Reshaping a minibinder for a TIGR02436 family protein

A phenylalanine on a helix marks the site on this target, a TIGR02436 family protein from Prevotellaceae. The binder set against it is a helical minibinder of 78 residues. Every structure here is computed, and every verdict on binding is a prediction from it, not a measurement.

Target sequence: MKELNDNVVVMKSMDFAVRCVRLAKYLRDTHHEYDLASQILCSGTSVGANVREALRGQSRADFRARMNISLREANESQYWLDLLSRVGLISEREYQSLFADCTELCKLLMAIVKSTAQNNVNGTPK

Starting binder: MSEEEIKDIAWYALIILLALEAVKNGQDVDEYLNSTDRETLLAEFKAFMEEQGYGEEDLETFQAIIAVAEEFIEELFQ

A model of the two together, with the target as the first chain:
Amino acid sequence: MKELNDNVVVMKSMDFAVRCVRLAKYLRDTHHEYDLASQILCSGTSVGANVREALRGQSRADFRARMNISLREANESQYWLDLLSRVGLISEREYQSLFADCTELCKLLMAIVKSTAQNNVNGTPK
Amino acid sequence: MSEEEIKDIAWYALIILLALEAVKNGQDVDEYLNSTDRETLLAEFKAFMEEQGYGEEDLETFQAIIAVAEEFIEELFQ
Repeated sequence: MKELNDNVVVMKSMDFAVRCVRLAKYLRDTHHEYDLASQILCSGTSVGANVREALRGQSRADFRARMNISLREANESQYWLDLLSRVGLISEREYQSLFADCTELCKLLMAIVKSTAQNNVNGTPK
Repeated sequence: MSEEEIKDIAWYALIILLALEAVKNGQDVDEYLNSTDRETLLAEFKAFMEEQGYGEEDLETFQAIIAVAEEFIEELFQ
């Protein structure tokens, strides 16, 4: 009850994480690509992991820091998706779908980070 | 629930709500704030918290969260 575990950013980041797990499995099983699979798996699942840590944090500064890490992982995931598409390991349709989900998360996480700077009472980081 | 926990929940929820509304409208947060007002944002906050399950069994806690969020919202528009 005292945690915001069912909000939209938690749900969207979990959905993206699940898709990255499936993508990593596809890359390993179909293309025998293990290195890039590991990269997208790590960054893609770290987005949601850091969102969860932010919501369990003990301070507003910790919340902002964790959301910023989550944003960096989402940006890194965009890079891996771009690379996978350019080397032909995922189709254009798969790329566009995953990239749209990741971009939506980047927008949400950026807006969250910016919102933490709106006033001194509302969580100017200390 | 402690007063500090209530303030944290109100603050986190307000921050997430602002982000969600801004993205929904194709705006950054500052643009969204300029396009809304205190009463509208507070109503959206109440609805958002209800969607999260607040207010179902502990009305006193819910009302305390709303009161704190109203204070934060007042400061956004000063």

That phenylalanine is Phe63, and the binder's first helix covers it with Trp11, Tyr12 and Ile15. Further along, binder Ala19, Leu20 and Val23 meet a patch that includes target Val8, Leu108, Ala111 and Ile112. Binder Asp30 hydrogen-bonds to target Gln118, and binder Gln52 to the backbone of target Asn7.

The first trial, E57D, comes out ahead in the prediction. Neither acid holds a lasting contact from this binder loop, but binder Phe48 now rests against target Asn7, so the shorter side chain may help indirectly. The change is kept.

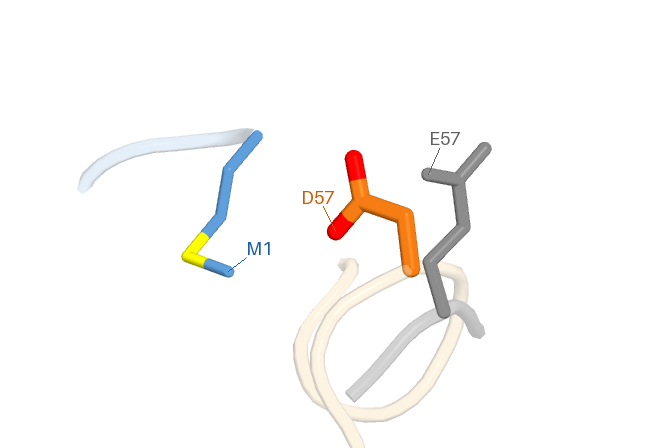
E57D near target Met1, with the old side chain gray, the new one orange and target residues blue. Here and below, any dashes link polar atoms that lie close in one sampled model; the text follows the consensus of the predictions, so the two can differ.

D58I ranks far worse than the best design so far. Binder Asp58 lies against target Met1, whereas the variant cannot be placed reliably on the target. A branched, oily side chain may suit this loop poorly, and the aspartate stays.

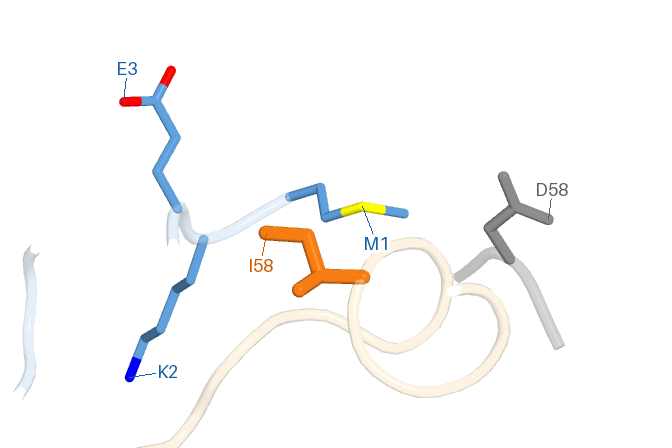
D58I laid onto the earlier pose, with target Met1, Lys2 and Glu3.

With A13G, predicted binding is weaker. Alanine and glycine both only graze target Leu4, so the contacts do not explain the loss. Glycine's flexibility may cost the first helix some stability, and the change is set aside.

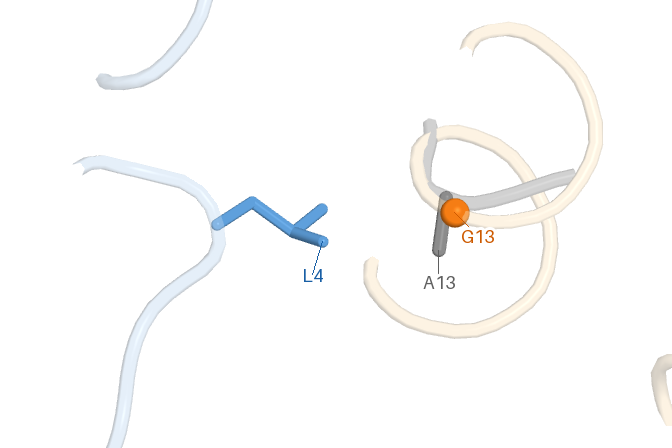
A13G beside target Leu4.

L33D brings a large predicted loss and is dropped. Leu33, on the binder's second helix, has no regular partner on the target, yet the variant finds no convincing fit. The leucine may support the binder's own core, where a charge would be costly to bury.

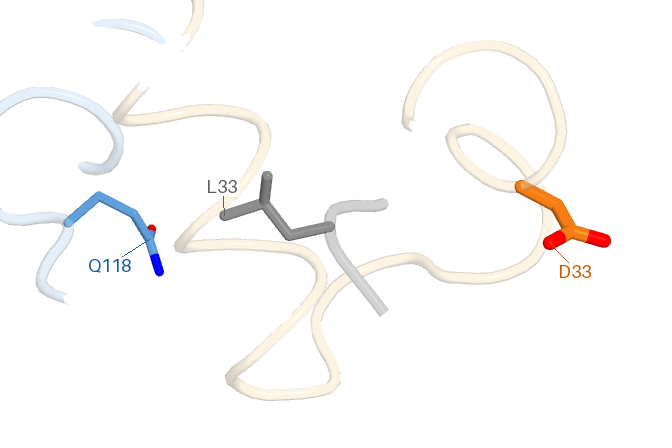
L33D overlaid on the earlier pose, near target Gln118.

Y12D/L20S/Q52K falls far behind in the prediction. Beforehand, binder Tyr12 touches target Phe63 and bonds to the Gly57 backbone, binder Leu20 covers target Val8 and Leu108, and binder Gln52 holds target Asn7. The variant has no dependable placement and is discarded. Stripping away nonpolar surface is a plausible cause, but no single change can be blamed.

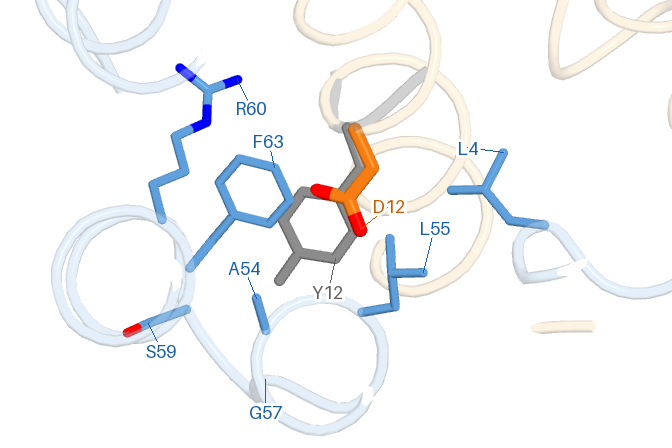
Y12D on the earlier pose, with target residues including Gly57, Arg60 and Phe63.

L18E also ranks far worse. Binder Leu18 only brushes target Ser115, too little to explain why the variant's position becomes uncertain. As with Leu33, an acid may disturb packing within the binder, so the leucine remains.

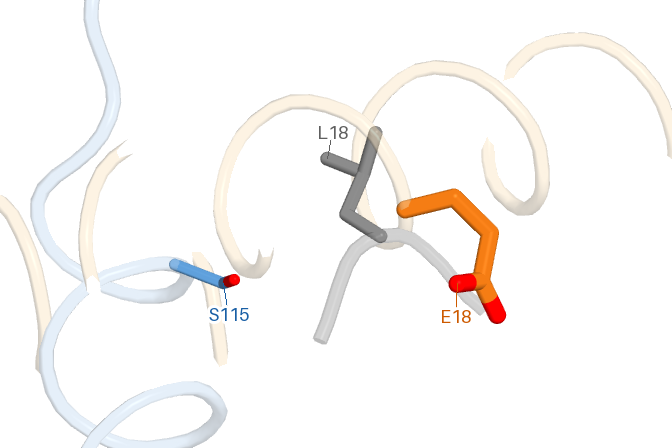
L18E laid onto the earlier pose, beside target Ser115.

F72D yields a predicted gain. On the binder's fourth helix, Phe72 hardly reaches target Arg60, while aspartate forms a salt bridge with it. Pairing opposite charges seems more useful here than a poorly engaged ring. Binder Met49 and Gln52 also pick up contacts with target Leu4 and Asp6, respectively, and the change is carried forward.

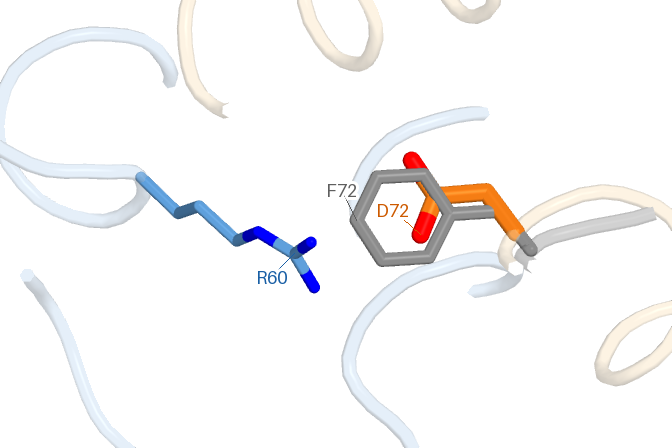
F72D next to target Arg60.

For M1W/L20M/D30Q, predicted binding is much weaker. The changes replace binder Met1, which skims the target's first two residues, binder Leu20 on target Val8 and Leu108, and binder Asp30, bonded to target Gln118. With no trustworthy model of the new complex, their effects cannot be separated, and none is kept.

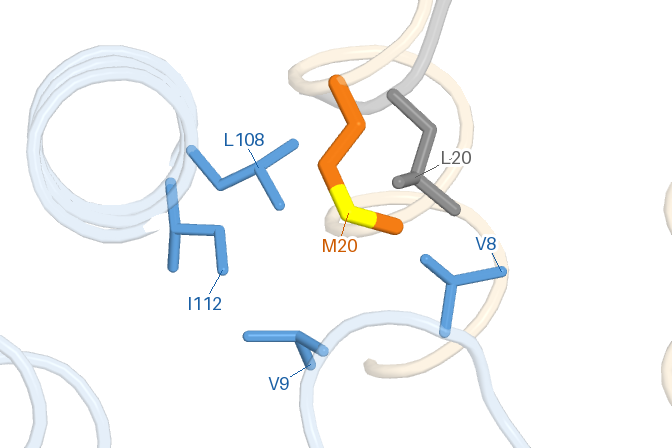
L20M on the earlier pose, among target Val8, Val9, Leu108 and Ile112.

A43E leaves the prediction about level. Neither side chain engages the target from this spot on the binder's third helix, which probably has room for a charge in solvent. Ala43 is retained.

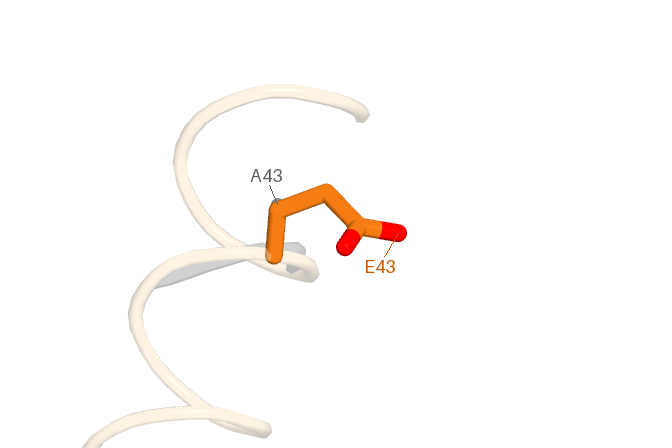
A43E, with no target residue close enough to draw.

V29L/D30N/F48I comes out far behind in the prediction. In the best design so far, binder Val29 and Asp30 both engage target Gln118, and binder Phe48 leans on target Asn7. The swaps look mild, but together they alter shape, remove a charge and take away a ring, and no reliable arrangement emerges. All are dropped.

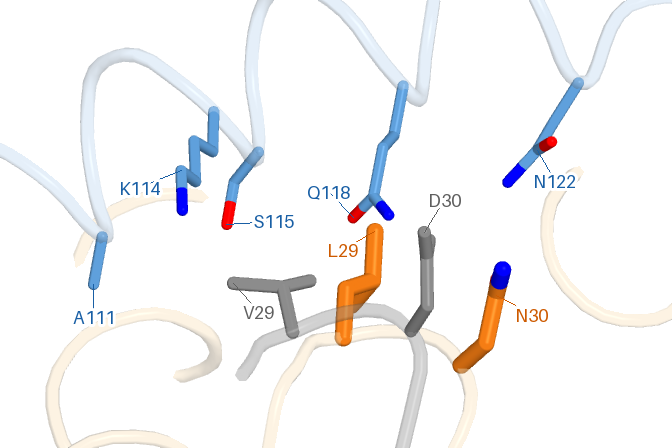
V29L and D30N, with target residues including Ala111, Ser115 and Gln118.

Y12K ranks better. Binder Tyr12 sits against target Leu55 and Phe63 and hydrogen-bonds to the backbone of Gly57 and Ser59. Lysine keeps both nonpolar contacts and bonds to the target backbone at Leu55 and Gly57. Its carbon chain apparently stands in for the ring, while its flexible, charged tip suits backbone carbonyls. Binder Tyr54 gains a contact with target Met1, though the bridge from binder Asp72 to target Arg60 disappears. Lys12 joins the design.

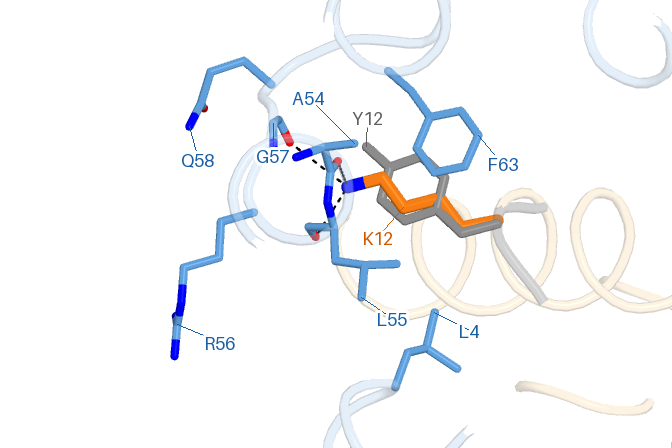
Y12K, with target residues including Leu55, Gly57 and Phe63.

F77Y makes little difference to predicted binding. Tyrosine, near the end of the binder's fourth helix, settles against target Val121, where phenylalanine has no persistent contact. This peripheral addition seems to count for little and is not adopted.

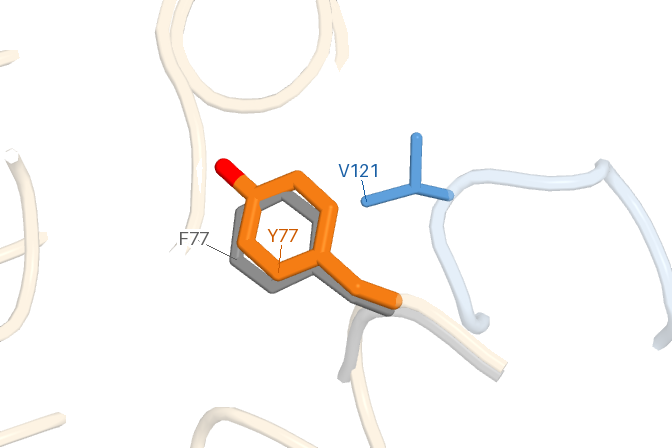
F77Y beside target Val121.

L14M/V23A/D30E produces a large predicted loss and is rejected. Binder Val23 nestles against target Lys107 and Leu108, but the smaller alanine scarcely reaches Leu108. Lengthening binder Asp30 to glutamate gives up the bond to target Gln118, while position 14 holds no stable contact either way. The binder shifts, and its Gln52 leaves target Asn7. Lost packing and lost hydrogen bonding may both contribute.

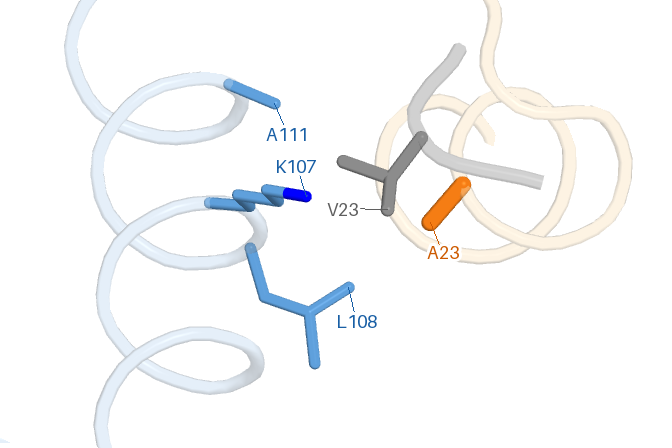
V23A facing target Lys107, Leu108 and Ala111.

Predicted binding with A19V/Q52E/E75K is far weaker. Binder Ala19 fits against target Ala111 and Ile112, binder Gln52 against target Asp6 and Asn7, and binder Glu75 just reaches target Asn120 and Lys126. Valine could crowd the first site, and the other changes could set like charges beside Asp6 and Lys126. These remain guesses, since the variant has no credible placement, and it goes no further.

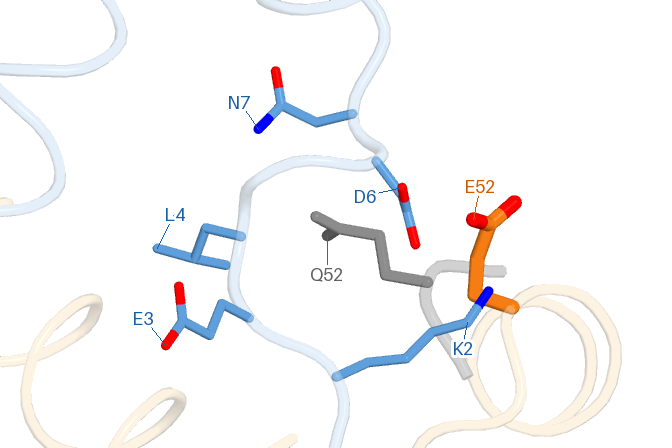
Q52E overlaid on the earlier pose, with target residues including Leu4, Asp6 and Asn7.

L20E/V68A/L76M ranks about the same. Binder Glu20 preserves leucine's contact with target Val8 and adds a bond to its backbone, so this position can accept a charge, at least in this company. Binder position 68 stays out of the interface and 76 at its fringe. Elsewhere, the bridge to target Arg60 returns and a bond to the Asp6 backbone forms, while contacts with target Asn7 and Met1 vanish. These may cancel, and the set is not kept.

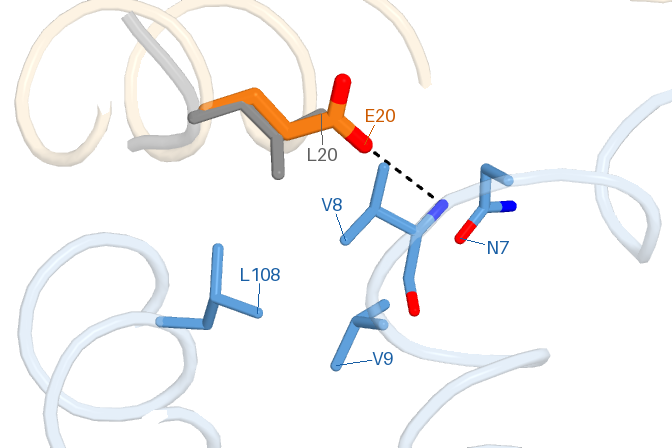
L20E among target Asn7, Val8, Val9 and Leu108.

E75D is roughly a tie in the prediction. Where binder Glu75 makes only glancing contact, aspartate gains packing and a backbone hydrogen bond with target Asn120, plus a salt bridge to target Lys126. Binder Tyr54 loses target Met1, however, and bonds to a possibly mobile chain end may be worth little. Glu75 stays.

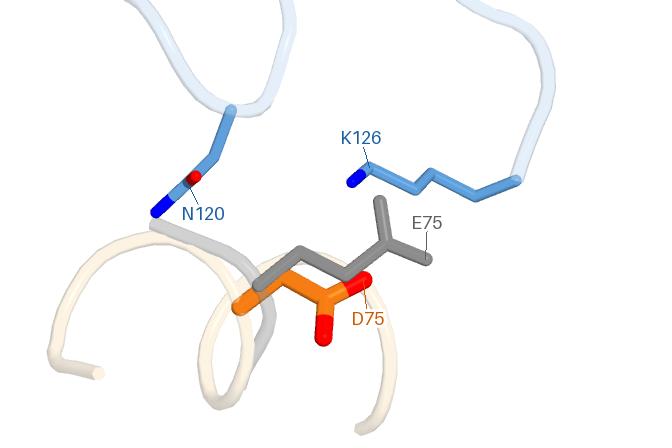
E75D with target Asn120 and Lys126.

A13G/L20I/Y54F comes out ahead in the prediction and is kept. Binder Gly13 touches target Leu4 less than alanine does, and binder Ile20 maintains the contact with target Val8. Without its hydroxyl, the ring at binder position 54 moves from target Met1 and Leu4 to Lys2 and Glu3. Binder Glu56 gains a salt bridge to target Lys2, and binder Gln52 trades target Asn7 for Leu4 and a bond to the Asp6 backbone. A better fit along the target's N-terminal loop may explain the gain, though no one change earns the credit. A13G alone ranks worse in an earlier background, so it may simply be tolerated here.

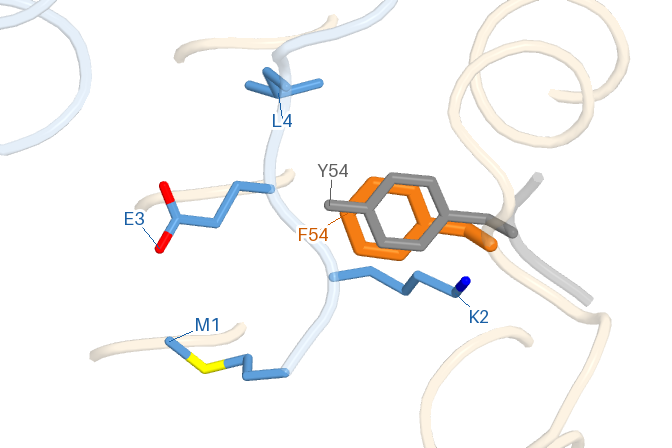
Y54F alongside target Met1, Lys2, Glu3 and Leu4.

The best design overall carries Y12K/A13G/L20I/Y54F/E57D/F72D. It ranks far better than the start, and its interface is predicted with confidence.

Final binder: MSEEEIKDIAWKGLIILLAIEAVKNGQDVDEYLNSTDRETLLAEFKAFMEEQGFGEDDLETFQAIIAVAEEDIEELFQ

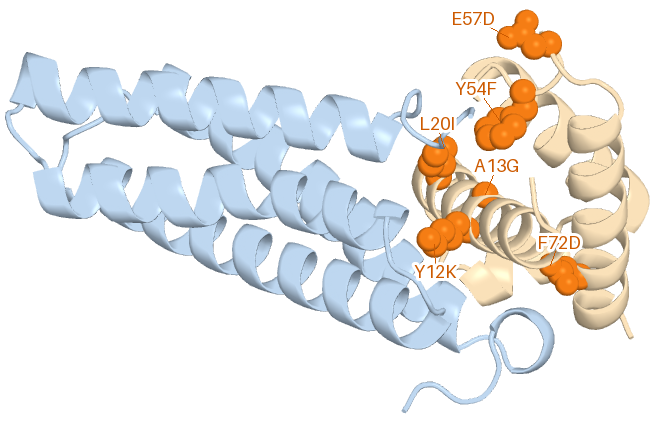
The final complex, with the target pale blue, the binder pale orange and side chains that differ from the start as orange spheres.

The predictions favor a binder whose first helix lays nonpolar side chains across the target: Trp11, Ile15 and Ile16 around target Phe63, a small Ala19 against target Ala111 and Ile112, and Val23 on target Lys107 and Leu108. Lysine is preferred to tyrosine at binder position 12, where it joins packing to backbone hydrogen bonds. Position 20 appears more permissive, with leucine, isoleucine and glutamate all able to cover target Val8.

Around this core, the favored design sets Asp30 on target Gln118 and lines the target's N-terminal loop with nonpolar Phe48, Met49 and Phe54, neutral polar Gln52 and acidic Glu56. Aspartate is favored at binder positions 57 and 72, although neither holds a firm contact in the final model. The predictions argue against acids at binder Leu18 and Leu33, and against isoleucine at Asp58. Replacing binder Asp30 or Gln52 also looks risky, though that evidence comes only from combined changes.